Redesigning a minibinder for a DsrE family protein

The target is a DsrE family protein from Halobacteriales.

Target sequence: MWRRSFVSAAGAFGTLLFGSESVRGTADRFDERTDACSRPSPPSKTVIHLSSGESAAQEHALLNAKNLLDDETVPVKDLVLLANGKGILVYTPPTADNEFADRIASLQERGVTFRACENAMEMLDVTEDDLLPGVESVPSGVGELARLQELNYGYIKAP

Starting binder sequence: GGPPWAELNIVLDDFDRAAFYDLQHRLREFAERLERRYGVDITVYAKEKKKTITVYMEFDESLSDEEVDRLARRLLARLNAKIDRVLAEQ

A model of the two together, with the target as the first chain:
């Protein structure tokens, strides 16, 4: 069972609100409620940068991603976790033996994109087959960070 | 200030985490098609504690109020139909 409301801030036909305890179709209750609703905060774009191979740092980065998604005050348009250096080890091994595998899969379900720096993979002798499913590789971690910041992603170093 | 906007909030009373995020995912895919067809900027995001998925839409500032209203009503109809289909398949 689901309920819905619709709000619009556009001129003379402003707010469309309809609510149902159990919705099977459109309610007749189209009324103007423009002044009752303020514009929500613009949805955010964020990149979380993980460069540490220490288990505590890896856990903290994943918790930051989860907390951002859970934060009622921050609409999230896009969330990327980008690992470089030893941070890419958070994605290894590619199996259930990885203590973070379930957390990463859960965050992927919620729309988080996980990326690994290929330069770091080469230095640590990590191949694409060594990464958890769905993790993307990029040519360089810092290059990806620069690209995302040019696209107005907010930057969070973790930790 | 800012461009004309609309927001559809969908609250799932009987929370099922898999169904909740499946709906968000499929709405995000559908929204990409709506963006291409109608020239609207659409963001689909979820807040688990509120059991709420939000479809936030921003419209071209050059559109008249009447044009925005017609488009918002059309988008609402398409979104509701999609939500009904997704939930029926679950």
């Amino acid at each position: 069972m689901w309920r819905r409301s619709f709000v619009s801030a556009a001129g003379a036909f402003g707010t469309l609100l309809f609510g149902s305890e159990s919705v099977r179709g459109t309610a007749d209750r189209f009324d103007e409620r423009t002044d009752a609703c303020s514009r929500p905060s613009p949805p955010s774009k964020t990149v979380i940068h993980l460069s540490s191979g220490e288990s505590a740092a890896q856990e903290h980065a994943l918790l930051n991603a989860k907390n951002l998604l859970d934060d009622e005050t921050v609409p999230v348009k896009d969330l990327v976790l980008l690992a470089n250096g030893k941070g890419i080890l958070v994605y290894t091994p590619p199996t259930a033996d990885n203590e973070f595998a379930d957390r990463i899969a859960s965050l992927q379900e919620r729309g988080v994109t996980f990326r690994a720096c290929e330069n770091a993979m080469e230095m640590l002798d990590v191949t694409e087959d060594d990464l958890l499913p769905g993790v993307e590789s990029v040519p360089s971690g810092v290059g990806e960070l620069a690209r995302l910041q040019e696209l107005n992603y907010g930057y969070i170093k973790a930790p | 200030g800012g461009p004309p906007w609309a927001e559809l909030n969908i609250v799932l009373d009987d929370f099922d985490r898999a169904a909740f995020y499946d709906l968000q995912h499929r709405l995000r895919e559908f929204a990409e098609r709506l963006e291409r067809r109608y020239g609207v900027d659409i963001t689909v995001y979820a807040k688990e504690k509120k059991k709420t998925i939000t479809v936030y839409m921003e419209f071209d500032e050059s559109l008249s109020d009447e044009e925005v209203d017609r488009l918002a009503r059309r988008l609402l109809a398409r979104l509701n139909a999609k939500i009904d289909r997704v939930l029926a398949e679950q």

All structures and binding outcomes here are computed predictions, and none has been measured in an experiment.

1. If the binder changes Tyr45→Asp/Lys47→Ser/Glu58→Met were the only differences from the parent sequence (the best design so far), would predicted binding remain the same? Result: No, it would fall sharply. In the parent, Tyr45 rests against target Pro75, Lys47 hydrogen-bonds to the backbone of target Leu69, Asp71 and Val74, and Glu58 forms a salt bridge with target Arg39. The replacements look poorly suited to those jobs, but the variant cannot be reliably placed on the target, and no single change can be blamed.

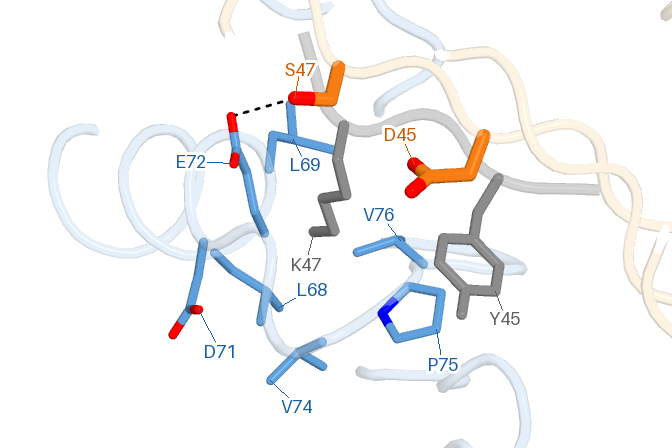
Lys47→Ser and Tyr45→Asp near target Leu69, Asp71, Val74 and Pro75, with old side chains in gray, new ones in orange and target residues in blue. Only one of the repeated predictions is pictured each time, with dashes for its possible hydrogen bonds; the description keeps to bonds found in a majority of the models.

2. Is predicted binding enhanced by the Ile10→Val/Gln24→Phe/Tyr45→Pro variant? Result: No, it is diminished. Val10 keeps the contact with target Trp2 and adds Arg4, while Phe24 lies against target Arg110 and Gly111. Pro45 still meets target Pro75, so lost contacts do not explain the decline. Proline has no backbone NH and may sit badly in the binder's second strand.

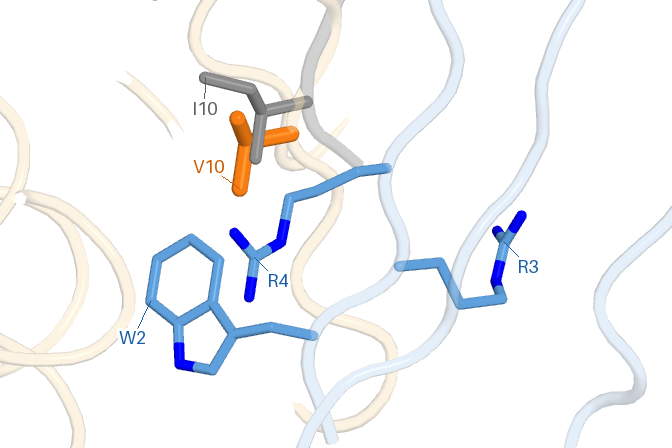
Ile10→Val beside target Trp2, Arg3 and Arg4.

3. Does Ala19→Arg/Gln24→Phe make the modelled binder–target association less stable? Result: No, it becomes more stable, and this variant becomes the parent sequence. Both new side chains, on the first helix, only graze the target: Arg19 at Trp2, and Phe24 at Arg110 and Gly111. Their neighbors Arg17 and His25 gain hydrogen bonds to the backbone of target Ser106 and Glu109, respectively, so the benefit may come from a better-seated helix.

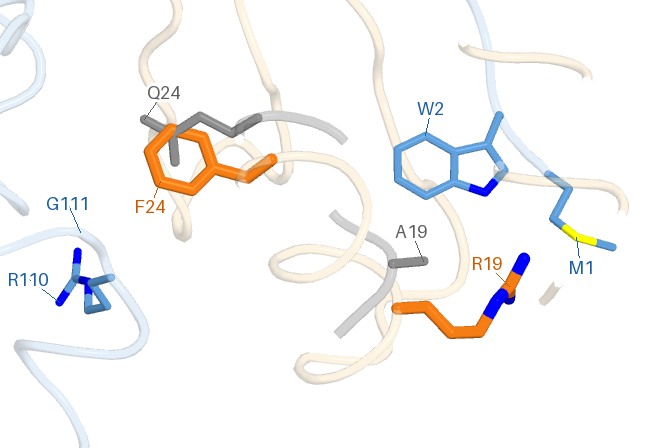
Gln24→Phe and Ala19→Arg with target Trp2, Arg110 and Gly111.

4. If Glu48→Ile were the only difference from the parent sequence, would predicted binding remain the same? Result: No, it would drop steeply. Glu48, in a binder loop, forms a salt bridge with target Arg110, which the uncharged isoleucine merely brushes. Binder Trp5 also loses target Ser38, and Arg17 its backbone bond to target Ser106. As a lone change, this is good evidence that the glutamate matters, probably as a partner for the arginine's charge.

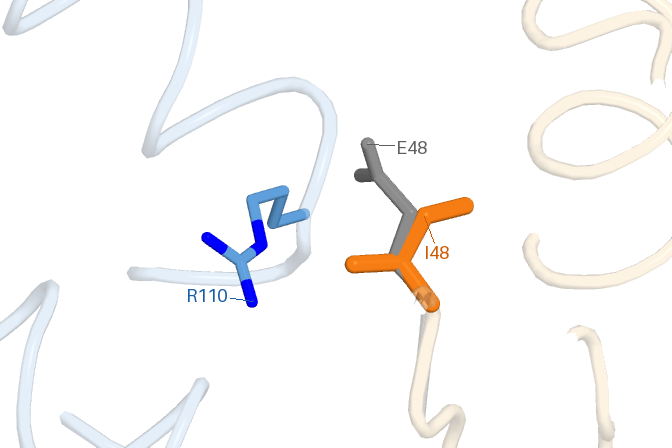
Glu48→Ile next to target Arg110.

5. Is predicted binding enhanced by the His25→Asn/Tyr45→Arg variant? Result: No, it is greatly diminished, and no dependable binding arrangement emerges. The parent's His25 hydrogen-bonds to the backbone of target Glu109, and its Tyr45 covers target Pro75. Asparagine may be too short for the first role and arginine too polar for the second, but their effects cannot be separated.

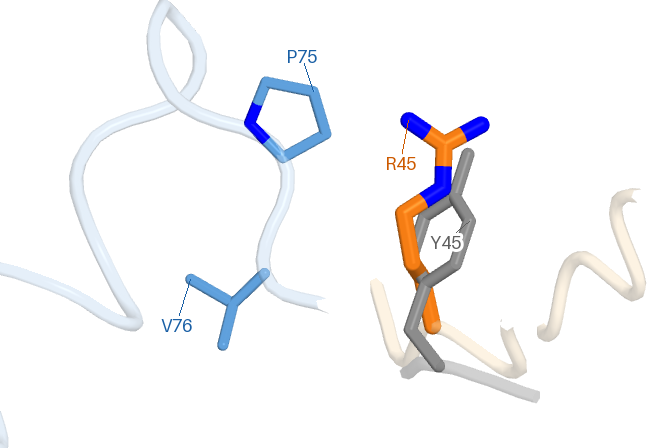
Tyr45→Arg near target Pro75 and Val76.

6. Does Trp5→Tyr/Arg28→Gln make the modelled association less stable? Result: Yes, it becomes less stable. Trp5, on the first strand, spreads across target Val7, Ala9, Ser38, Arg39 and Pro40. Tyrosine keeps the backbone hydrogen bond to target Ala9 but loses Val7 and Ser38, suggesting that the larger ring fills this site better. Gln28 also gives up the arginine's faint contact with target Lys77, Asp78 and Gly111.

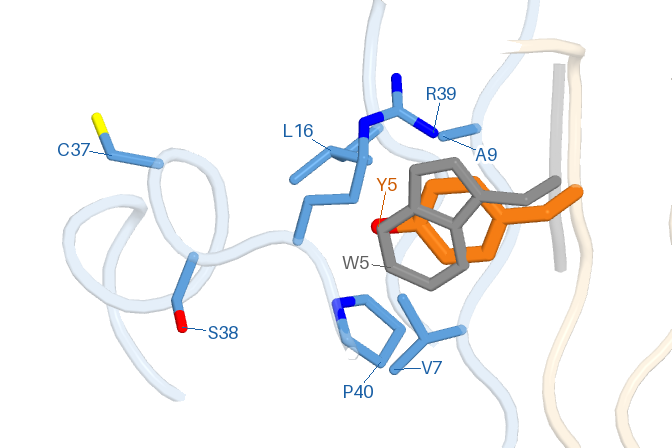
Trp5→Tyr among target Val7, Ala9, Ser38, Arg39 and Pro40.

7. With only Asp65→Tyr/Leu87→Ile distinguishing it from the parent sequence, would the binder's predicted affinity hold? Result: Yes, it would stay about the same, and the parent is kept. Both positions are on the second helix. Ile87 meets target Trp2 as leucine did, a like-for-like hydrophobic swap. Tyr65, like the aspartate, only skims target Ala10, and binder Val68 loses that residue at no apparent cost.

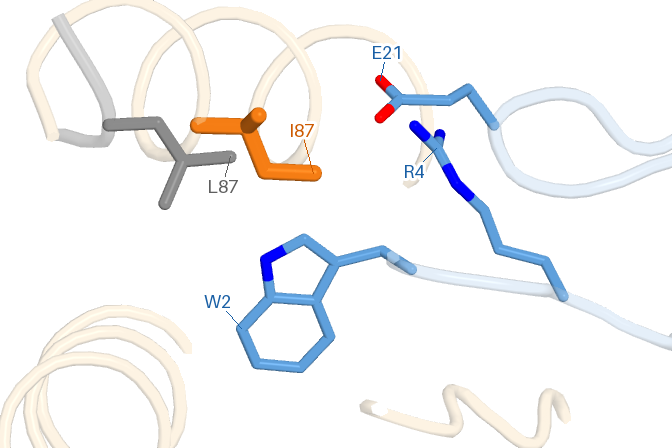
Leu87→Ile near target Trp2, Arg4 and Glu21.

8. Is predicted binding enhanced by the Ile10→Leu/Arg19→Ala variant? Result: No, it is essentially unaltered, so neither change is kept. Leu10 retains the contacts with target Trp2 and Arg4. Ala19 remains at the fringe of target Trp2, although binder Arg17 loses its backbone bond to target Ser106. This hints that Arg19 is not essential to the gain in trial 3, though Leu10 could mask a cost.

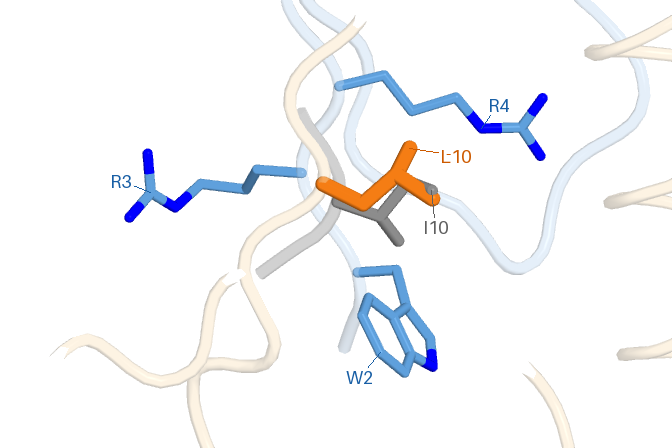
Ile10→Leu beside target Trp2, Arg3 and Arg4.

9. Does Gly2→Gln/Tyr56→His/Asn80→His make the modelled association less stable? Result: Yes, much less stable. Tyr56 hydrogen-bonds to target Arg39 and lies against Pro40 and Pro43, whereas the shorter histidine keeps only Pro43. His80 loses the asparagine's hydrogen bond to target Arg4. Gln2 makes only slight contact, and the flanking Gly1 and Pro3 lose their backbone bonds to target Arg39. The loosened hold on both arginines is a plausible cause.

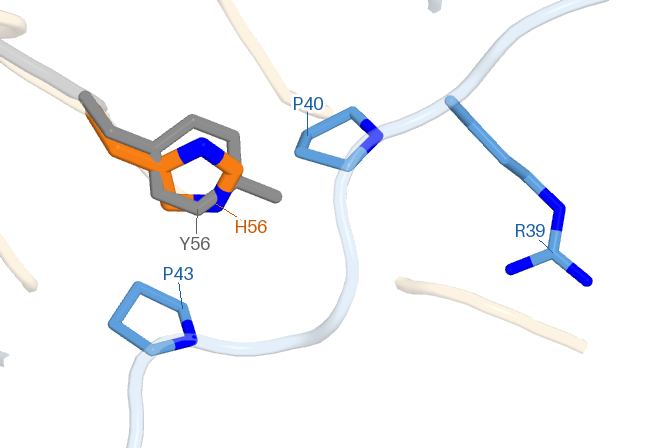
Tyr56→His with target Arg39, Pro40 and Pro43.

10. If Ala6→Ile were the only difference from the parent sequence, would predicted binding remain the same? Result: Yes, roughly, and the parent stands. Alanine touches target Phe6 and Ser8, while isoleucine touches Ser8 and Phe13. Binder Leu8 and Leu76 lose target Phe6, and Val68 loses target Ala10. The extra bulk seems to rearrange the packing without improving it.

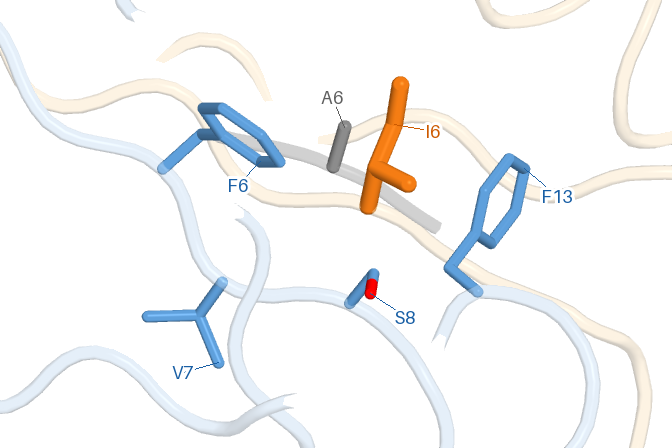
Ala6→Ile near target Phe6, Ser8 and Phe13.

11. Is predicted binding enhanced by the Leu12→Arg/Arg17→Lys/Arg19→Glu variant? Result: No, it is strongly diminished, and the binder shifts on the target. Arg17 hydrogen-bonds to target Ser106 and pairs with Glu109, but lysine, despite its matching charge, hardly reaches either. Arg12 still meets target Trp2, while Glu19 makes no lasting contact. Arginine's branched, hydrogen-bonding tip may be needed at position 17, though the other changes could contribute.

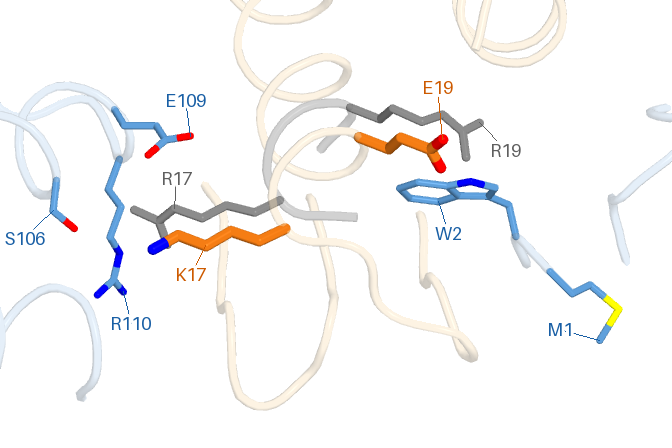
Arg17→Lys and Arg19→Glu with target Trp2, Ser106 and Glu109.

12. Does Lys50→Glu/Leu76→Trp make the modelled association less stable? Result: Yes, by a wide margin. Lys50 lies against target Glu72, so glutamate here brings negative charges together and probably causes repulsion. Trp76 keeps the leucine's contact with target Phe6, but its bulk could also be a burden.

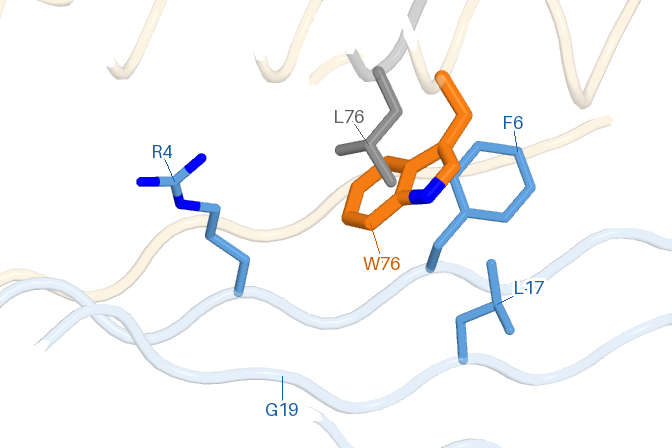
Leu76→Trp near target Arg4, Phe6 and Leu17.

13. If Leu12→Val/Asp65→Thr were the only differences from the parent sequence, would predicted binding remain the same? Result: Yes, approximately, and neither is carried forward. The smaller Val12 still reaches target Trp2, and Thr65 turns a glancing contact into a hydrogen bond with the backbone of target Ala10. Binder Leu76 gains target Phe18, while Asp13 stops packing against target Arg3. These small shifts may cancel.

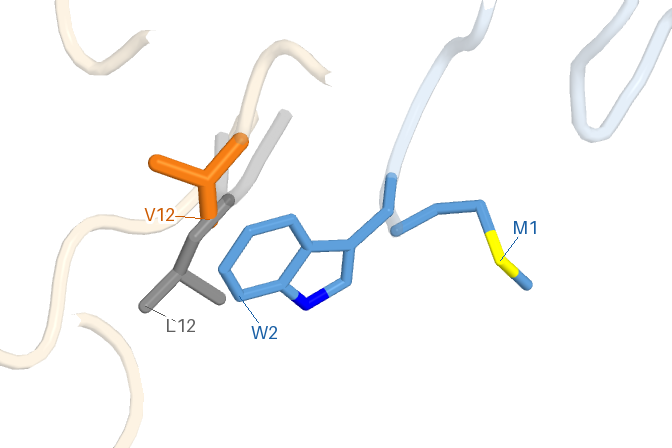
Leu12→Val beside target Met1 and Trp2.

14. Is predicted binding enhanced by the Tyr45→Trp variant? Result: Yes, it is enhanced, and Trp45 joins the parent sequence. Tyrosine contacts only target Pro75, whereas tryptophan spans Pro40, Pro43 and Pro75. Proline rings stack well against aromatic faces, so the broader indole probably suits this patch. Nearby, binder Lys47 gains a hydrogen bond to the backbone of target Leu68, although the binder's Val68 loses target Ala10.

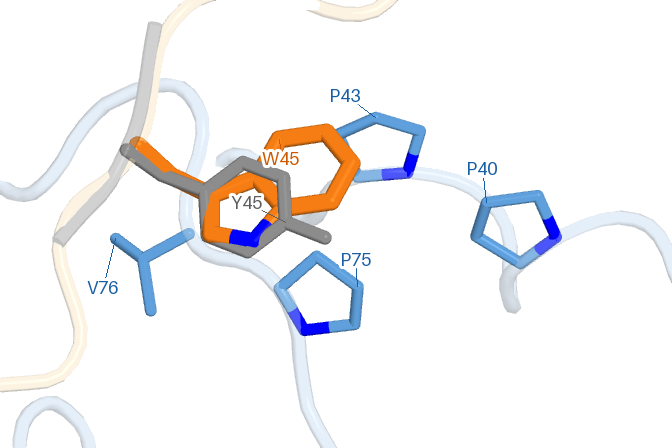
Tyr45→Trp with target Pro40, Pro43 and Pro75.

15. Does Gly2→Trp/Tyr21→Glu/Glu48→Asp make the modelled association less stable? Result: Yes, far less stable, with no trustworthy placement of the binder. In the parent, Tyr21 lies along target Glu109 and Arg110 and hydrogen-bonds to the latter, which also pairs with binder Glu48. Removing the ring and shortening the acid may undermine this site together. Tryptophan at position 2 could also disturb the loop beside target Arg39.

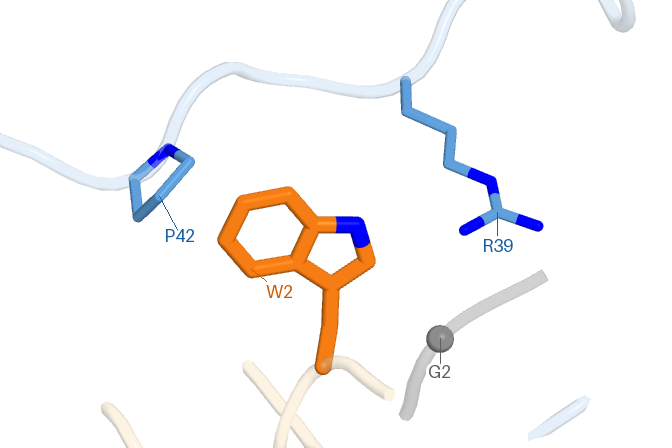
Gly2→Trp near target Arg39 and Pro42.

16. If Glu48→Gln/Leu76→Trp/Asp84→Gln were the only differences from the parent sequence, would predicted binding remain the same? Result: No, it would decrease greatly, with the binder sitting differently. The neutral glutamines give up the salt bridges from Glu48 to target Arg110 and from Asp84 to target Arg4. Trp76 loses target Phe6 and finds no steady partner. Losing Glu48 may be enough, given trial 4, but Trp76 also appears in the poor variant of trial 12.

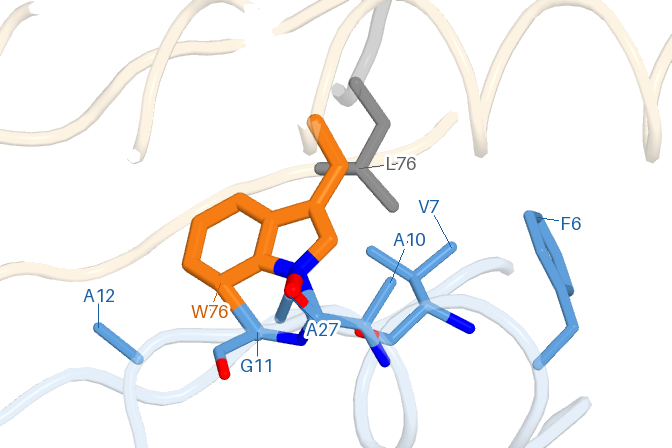
Leu76→Trp with target Phe6, Val7 and Ala10.

17. Is predicted binding enhanced by the Glu7→Met/Asn9→Asp/Leu12→Asn variant? Result: Yes, it is enhanced, and all three changes enter the parent sequence. Positions 7 and 9 keep their backbone hydrogen bonds to target Val7 and Ser5. Met7 adds a nonpolar contact with target Pro40, which binder Trp5 relinquishes, and Asp9 adds a salt bridge to target Arg33. Asn12 still meets target Trp2. Either new interaction could account for the gain, but neither is tested alone.

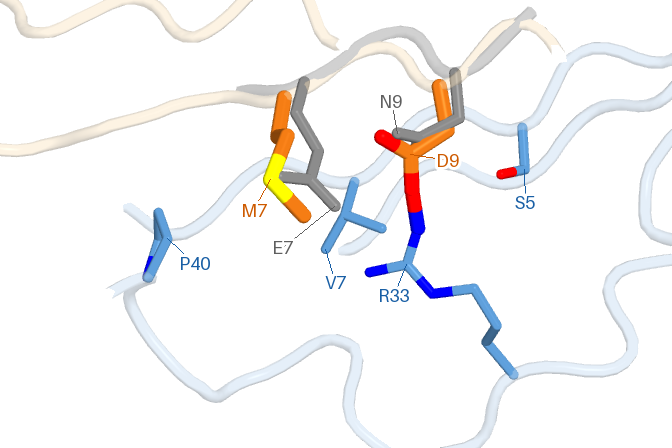
Glu7→Met and Asn9→Asp with target Ser5, Val7, Arg33 and Pro40.

18. Does Lys47→Gln make the modelled association less stable? Result: Yes, it becomes less stable. Lys47 hydrogen-bonds to the backbone of target Leu68, Leu69, Asp71 and Val74, while glutamine bonds only to that of Glu72. The salt bridges from binder Asp9 to target Arg33 and binder Asp41 to target Lys77 also vanish. Lysine's long, positive side chain likely suits the backbone carbonyls clustered at the end of this target helix.

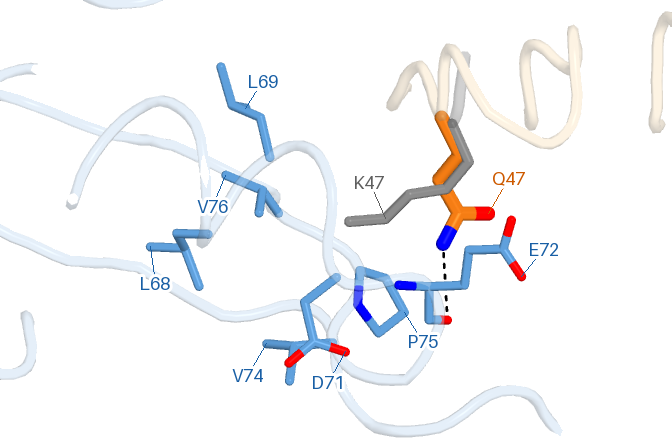
Lys47→Gln near target Leu68, Leu69, Asp71, Glu72 and Val74.

The best design comes from trial 17 and carries Glu7→Met/Asn9→Asp/Leu12→Asn/Ala19→Arg/Gln24→Phe/Tyr45→Trp. It is predicted to bind far better than the starting binder, with a confidently modelled interface.

Final binder sequence: GGPPWAMLDIVNDDFDRARFYDLFHRLREFAERLERRYGVDITVWAKEKKKTITVYMEFDESLSDEEVDRLARRLLARLNAKIDRVLAEQ

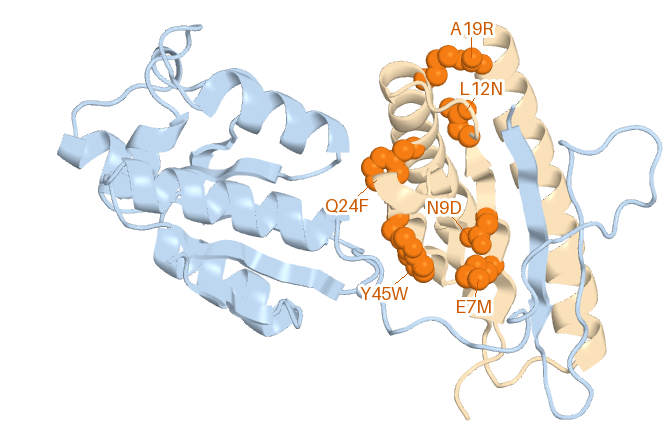
The whole final complex, with the target in pale blue, the binder in pale orange and side chains that differ from the start as orange spheres.

So what does this target want? The predictions favor a binder strand that pairs, backbone to backbone, with target residues 1 to 9, and large aromatic side chains alongside it: Trp5 near target Val7 and Arg39, Trp45 across the proline patch, and probably Tyr56. Single changes give the clearest support to Trp45, to Glu48 opposite target Arg110, and to Lys47 at the target's backbone carbonyls. Combined changes suggest keeping Arg17 and Tyr21 against the target's Ser106–Arg110 stretch, Met7 by target Pro40, and acids at binder positions 9, 58 and 84 facing target Arg33, Arg39 and Arg4.

Binder positions 6, 10, 12, 65 and 87 appear to allow some variation. The predictions argue against removing the charge at 47 or 48 and, less directly, against a smaller ring at 5, a charged residue or proline at 45, an acid at 50 beside target Glu72, and tryptophan at 76.